# Tuning a nanobody against YtkD

The target is the nucleoside triphosphatase YtkD from Bacillales.

Target sequence: MKQFLDDHGKKVELAFSKNAFAEEARHVLVLCQYDGNWLLTKHKKRGLEFPGGKREAGETIEDAARREAFEETGAAFDQLEHIAEYKVTEEKGSFVKAVFWGRVKNMEKSDSYFETNGPVLVDGDLLHLRFGPEYSFIMKDQVVQECIKYIQQQQKE

Starting nanobody, numbered sequentially rather than by an antibody scheme: QWQLVESGGGLVQAGGSLRLSCTASGFTLSTYFVGWYRQTAGNEREWVAFISVGGSTNYADSVKGRFTISRDNAKNTVYLQMNSLKPEDTAVYYCAASRSIGGIVDLLKRYWGQGTPVTVSS

Backbone model:
Amino acid sequence: MKQFLDDHGKKVELAFSKNAFAEEARHVLVLCQYDGNWLLTKHKKRGLEFPGGKREAGETIEDAARREAFEETGAAFDQLEHIAEYKVTEEKGSFVKAVFWGRVKNMEKSDSYFETNGPVLVDGDLLHLRFGPEYSFIMKDQVVQECIKYIQQQQKE
Amino acid sequence: QWQLVESGGGLVQAGGSLRLSCTASGFTLSTYFVGWYRQTAGNEREWVAFISVGGSTNYADSVKGRFTISRDNAKNTVYLQMNSLKPEDTAVYYCAASRSIGGIVDLLKRYWGQGTPVTVSS
């Protein structure tokens, strides 16, 4: 369990396990890799970010992860693993977000990427690049840093 | 006018080597993120390797240690050196180039080659 404060003093609790909190996860964040390169989407309002969104009625949290990634990038996964959950405690309550790690098998081109302008690969060190003005505020969060580091450690032999 | 042309494919025995070339005409490949893909009949194209503008490389697990991607900007060419070839490497090999701007590669705007067939006999 890792704990830290965000820029607004809100408590964030991050655990590298599924079902880490009493609350069910209502949102997903999908850390996609296309064979070793990070795959992002271009959100029309927020900028470059990992795919994600809210779970819909009748979906499992894994279903939501697959759907959001496919909708926003066209990605279909070889492997999709629920690696972490995090809880953000705000003045008006708290919410839990599930973090998935996806290895992309193939990408389907679509006529629409919904709220995004489709897939991009990151050419370079995302831990550094994520602070650029083209990147969404989500990418600048400590959660993303911790999850990228975790994945990179898992890929070491 | 703008083309990518693959060459160097052919028939080779298992354990052998081939070097594929991907040469651009009508544009300068040095500012492009370049990948090799392969496709067998009835299947979707699968990724093989990438080379970044800066020269960093990544490989599919199935080819790591056997294949090497490299870039020669003076010849406007990217190579795929394929060693220790196996029958399962039999496919049509394609190169694809995408512009990299500020470390961002737009996968929807790609130039594709026509492909070069590779057959690895057992």

Every structure and binding effect described here is computed, not measured.

## CDR3 along the target's strand

Step 1 mutates the binder's aspartate 106 to tyrosine, which is predicted to hinder binding severely. In the baseline, the best design so far, Asp106 forms a salt bridge with target Lys42. Tyrosine gives up that charge and adds bulk, but the variant has no reliable modelled pose to show which matters.

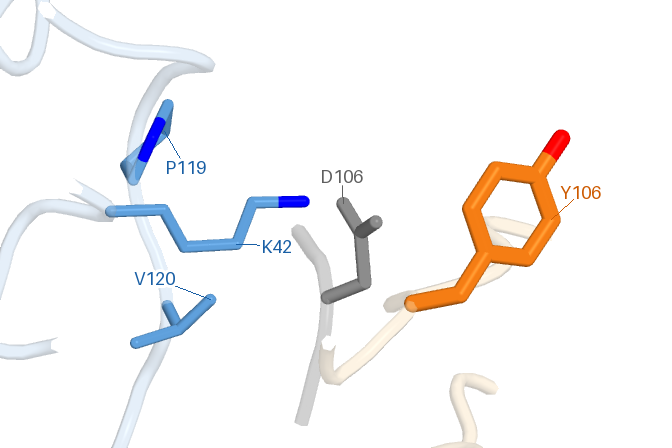
Aspartate 106 (gray) to tyrosine (orange), overlaid on the baseline pose, with target Lys42, Pro119 and Val120 (blue). Throughout, dashed lines are the polar contacts of just the one model drawn; the text follows the consensus of the predictions, so the two can differ.

If aspartate 106 goes to isoleucine, as in step 2, the baseline is expected to remain by far the better binder. This variant cannot be placed with confidence either. Isoleucine is smaller than tyrosine but equally unable to pair with target Lys42, which points toward the lost charge.

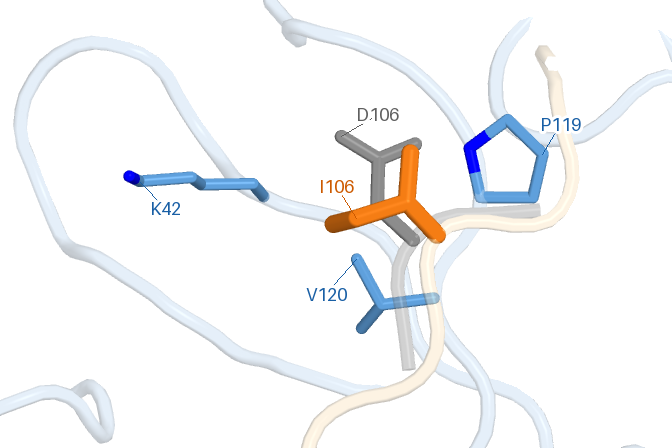
Aspartate 106 to isoleucine, with target Lys42, Pro119 and Val120.

Step 3's variant, glycine 103 to tryptophan, engages the target far less strongly than the baseline in the prediction. Binder Gly103 makes a backbone-to-backbone hydrogen bond with target Asp123. A large ring may obstruct that close approach, though no dependable pose confirms it.

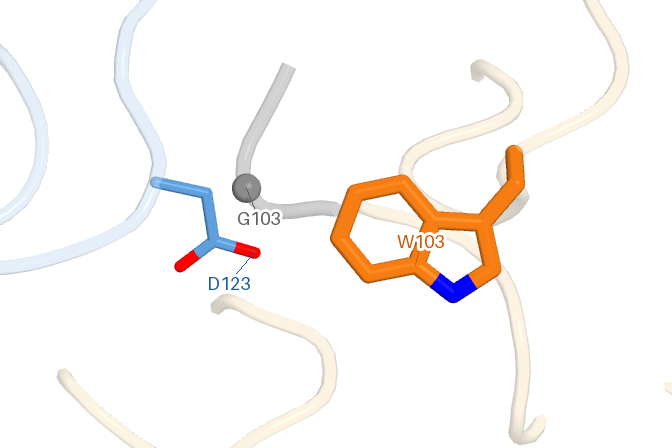
Glycine 103 to tryptophan, overlaid on the baseline pose, with target Asp123.

In step 4, valine 105 to tyrosine badly hurts predicted binding. Binder Val105 rests against target Leu121 and hydrogen-bonds to it main chain to main chain. Beta-branched valine suits such strand-like pairing, and tyrosine may be too large here, but its placement is uncertain.

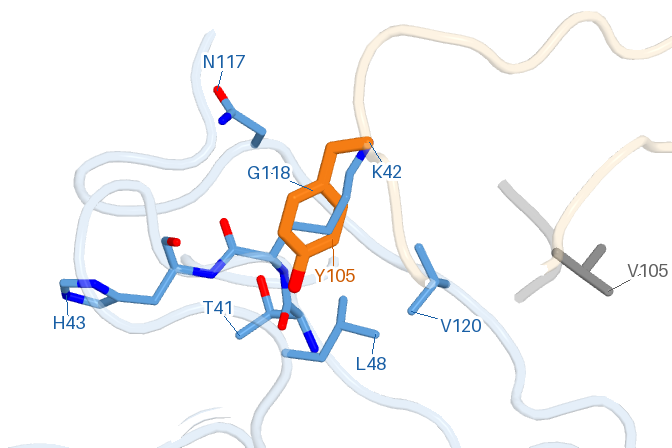
Valine 105 to tyrosine, overlaid on the baseline pose, with target Lys42, His43, Leu48 and Val120.

With aspartate 106 to tryptophan in step 5, the baseline stays far ahead as a predicted binder. Again no trustworthy pose emerges. Three uncharged replacements of different shapes now fare alike, suggesting that the site beside target Lys42 prefers a small acidic residue.

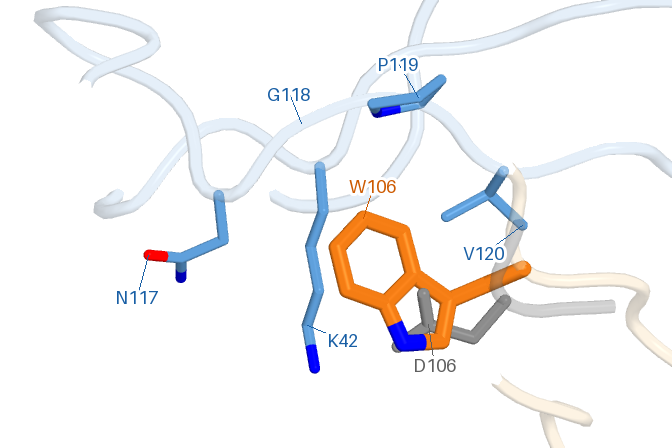
Aspartate 106 to tryptophan, with target Lys42, Asn117, Pro119 and Val120.

The leucine 107 to isoleucine variant of step 6 is modelled to bind about as strongly as the baseline. Ile107 keeps leucine's packing against target Tyr34, Pro119 and Leu121 and adds Met107, but loses the backbone hydrogen bond to Pro119. Elsewhere, binder Tyr37 picks up target Asp35, and binder Trp47 meets target Gly36. The gains and the loss may cancel, and the baseline keeps leucine.

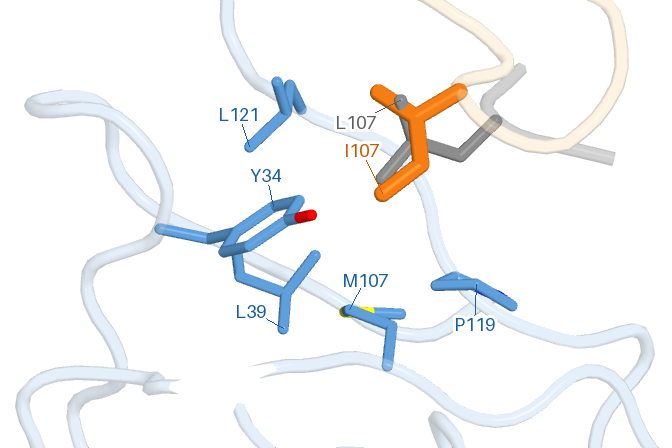
Leucine 107 to isoleucine, with target Tyr34, Met107, Pro119 and Leu121.

## Around target Asp123

Step 7, serine 100 to glycine, weakens predicted binding. Binder Ser100 hydrogen-bonds to target Asp123, whereas glycine has no hydroxyl and makes a loop more flexible. Either could contribute, and the modelled complex is too uncertain to separate them.

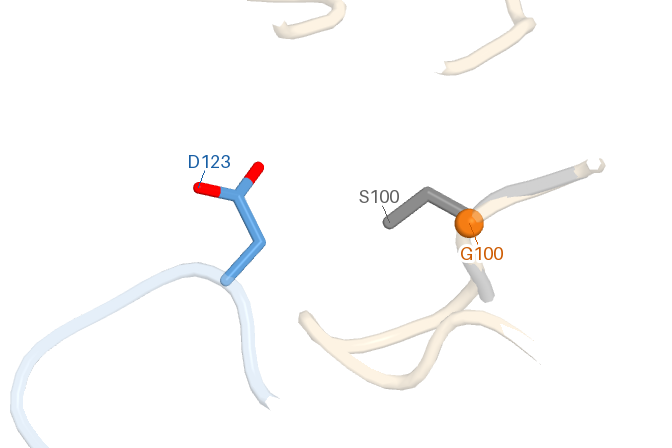
Serine 100 to glycine, with target Asp123.

If glycine 103 becomes leucine, as in step 8, the baseline is predicted to be much the better binder. There is no convincing pose to inspect. As with tryptophan, a side chain seems unwelcome where the binder's backbone meets target Asp123.

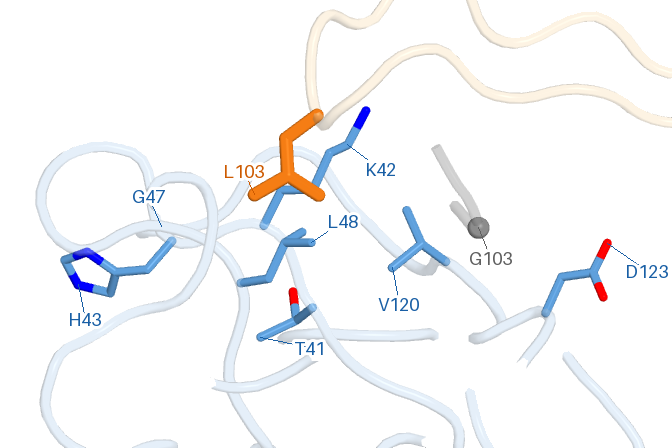
Glycine 103 to leucine, overlaid on the baseline pose, with target His43, Leu48, Val120 and Asp123.

Step 9's variant, valine 53 to arginine in CDR2, is computed to hold the target less strongly than the baseline. Binder Val53 only grazes target Asp123. Arginine could in principle pair with that carboxylate, but no reliable pose supports this, and the contacts leave the loss unexplained.

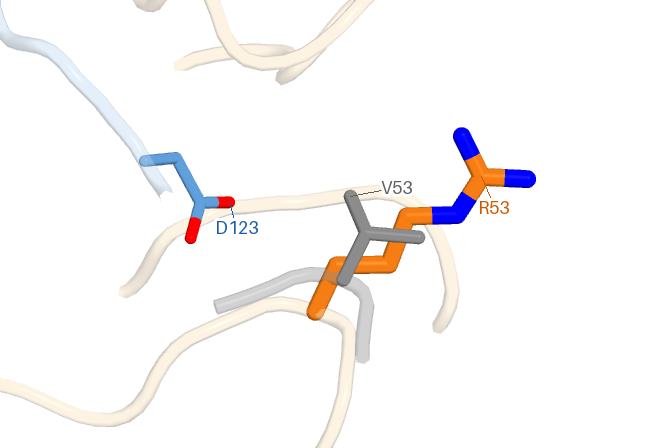
Valine 53 to arginine, with target Asp123.

## CDR2 facing target Asp35 and Asn37

In step 10, phenylalanine 50 to asparagine greatly helps predicted binding. Binder Phe50 lies against target Leu121, while Asn50 hydrogen-bonds to target Asn37 and the backbone of Asp35. Binder Tyr37 also gains a hydrogen bond to that aspartate. In exchange, binder Leu107 loses its backbone bond to target Pro119, and binder Leu108 leaves target Tyr113.

A small amide that both donates and accepts hydrogen bonds probably suits this polar turn better than a phenyl ring does. The Asn50 design becomes the baseline.

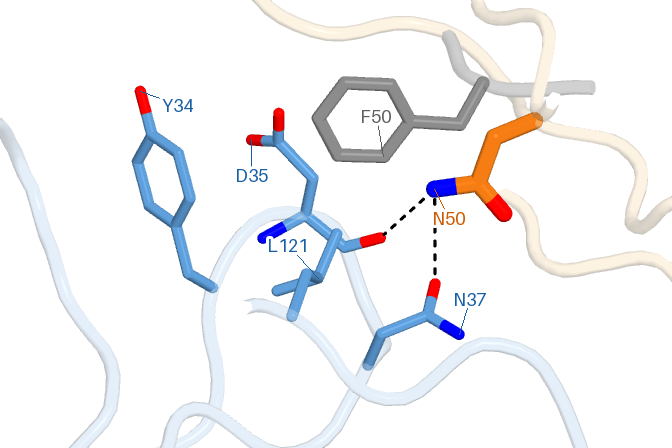
Phenylalanine 50 to asparagine, with target Tyr34, Asp35, Asn37 and Leu121.

## CDR3 from target Asp123 to Pro119

With isoleucine 104 to valine in step 11, the baseline is roughly matched in predicted binding. Both side chains sit against target Leu48 and Val120, so isoleucine's extra carbon appears to add little. The baseline keeps Ile104.

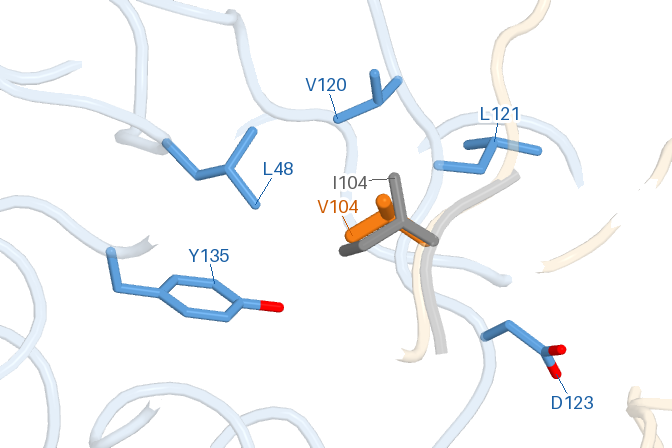
Isoleucine 104 to valine, with target Leu48, Val120 and Tyr135.

The serine 100 to threonine variant of step 12 is expected to bind less strongly than the baseline. Binder Ser100 both touches and hydrogen-bonds to target Asp123, while threonine hardly reaches it. Binder Asn50 also loses its bond to target Asn37, although binder Leu108 regains target Tyr113. Keeping a hydroxyl is apparently not enough, perhaps because the added methyl changes where it points.

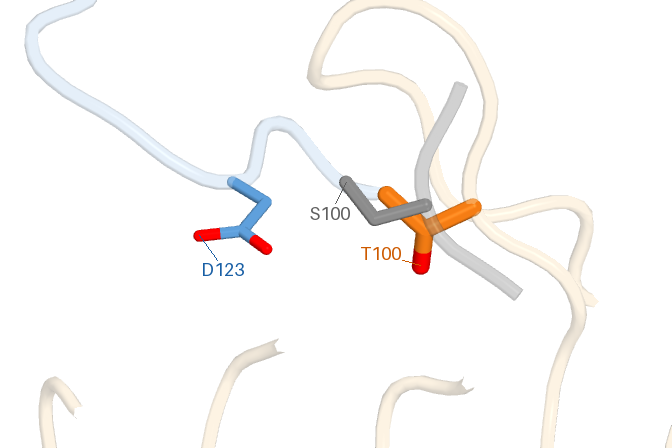
Serine 100 to threonine, with target Asp123.

Step 13 repeats leucine 107 to isoleucine, now alongside Asn50, and the mutation helps predicted binding. Ile107 retains the contacts with target Tyr34 and Leu121 and extends the hydrophobic packing to target Met107.

In step 6 the same swap costs a backbone bond to target Pro119, but this baseline already lacks that bond, which may explain why the new packing now pays off. Ile107 is carried forward with Asn50.

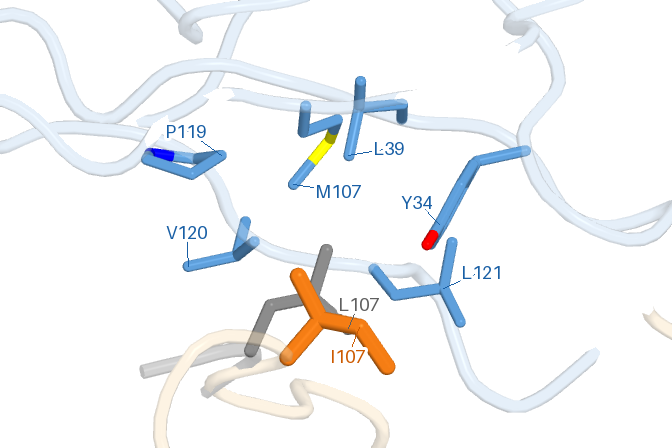
Leucine 107 to isoleucine, with target Tyr34, Leu39, Met107 and Leu121.

If glycine 103 goes to valine, as in step 14, the baseline remains the better predicted binder. Val103 keeps the backbone bond to target Asp123 and packs against both Asp123 and Leu129, while binder Arg110 gains a salt bridge with target Asp35. However, binder Ser100 and the backbone of binder Val53 both lose their hydrogen bonds to Asp123. That network seems worth more than the added contacts.

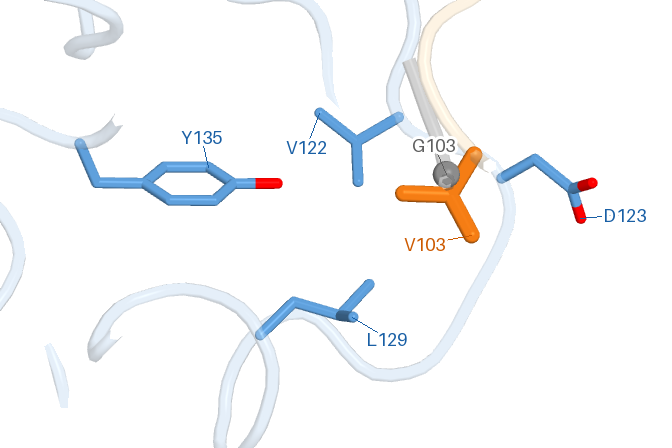
Glycine 103 to valine, with target Val122, Asp123, Leu129 and Tyr135.

Step 15's variant, leucine 108 to tyrosine, is modelled to engage the target more strongly than the baseline. Binder Leu108 leans on target Pro119, and Tyr108 keeps that contact while also reaching target Lys109. The longer, flat side chain plausibly offers a good surface for both the proline ring and the lysine's hydrocarbon stem. Tyr108 joins the baseline.

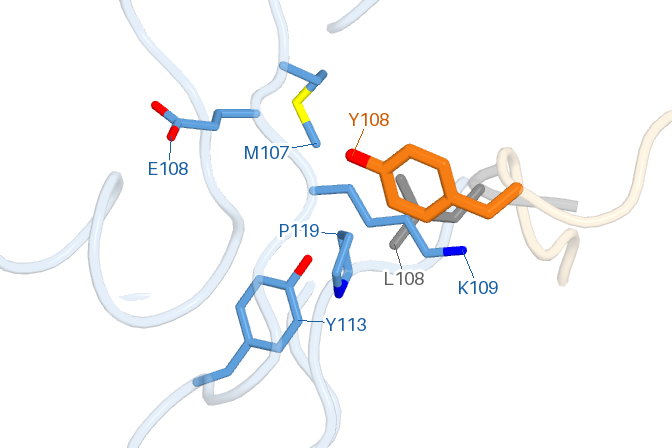
Leucine 108 to tyrosine, with target Lys109, Tyr113 and Pro119.

In step 16, glycine 103 to histidine sharply hinders predicted binding. His103 preserves the backbone bond to target Asp123 and touches target Leu129. Binder Trp47 and Ile107 gain packing with target Gly36 and Pro119 respectively, and binder Tyr108 hydrogen-bonds to target Tyr113, while binder Ser100 loses its packing against Asp123.

These contacts do not explain so large a drop. Since every replacement tried at 103 does worse, the loop may need glycine's small size or backbone freedom.

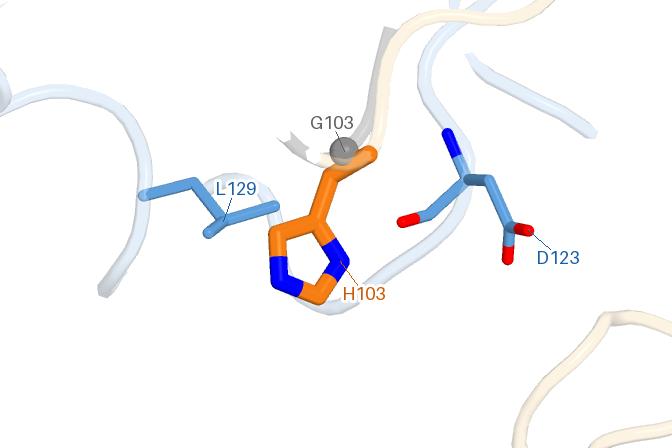
Glycine 103 to histidine, with target Asp123 and Leu129.

## The interface as a whole

The best design combines phenylalanine 50 to asparagine, leucine 107 to isoleucine and leucine 108 to tyrosine. It is predicted to bind far better than the starting nanobody, with a confidently modelled interface.

Final sequence: QWQLVESGGGLVQAGGSLRLSCTASGFTLSTYFVGWYRQTAGNEREWVANISVGGSTNYADSVKGRFTISRDNAKNTVYLQMNSLKPEDTAVYYCAASRSIGGIVDIYKRYWGQGTPVTVSS

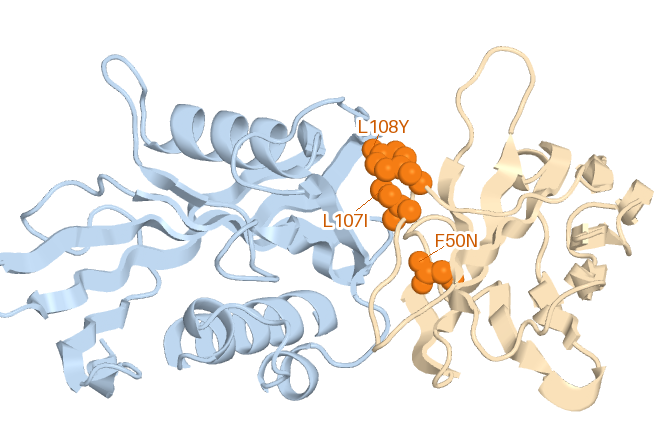
The final complex, with the target pale blue, the binder pale orange and the mutated side chains as orange spheres.

The predictions favor a CDR3 whose backbone pairs with target Leu121 and Asp123 through binder Val105 and Gly103. Beside that pairing they favor nonpolar packing: isoleucine or valine at 104 against target Leu48 and Val120, isoleucine at 107 (once Asn50 is present) against target Tyr34, Met107 and Leu121, and tyrosine at 108 against target Lys109 and Pro119.

The polar patches favor small hydrogen-bonding partners, with binder Asn50 facing target Asp35 and Asn37 and binder Ser100 facing target Asp123. Binder Phe33, Tyr37, Trp47, Asn58 and Asp61 also contact the target, but no step tests them.

The predictions argue against a side chain at binder position 103, tyrosine at 105, arginine at 53, and glycine or threonine at 100. They also favor keeping Asp106 over bulky uncharged residues, although its salt bridge to target Lys42 is not among the final design's contacts, so charge pairing may not be the whole reason.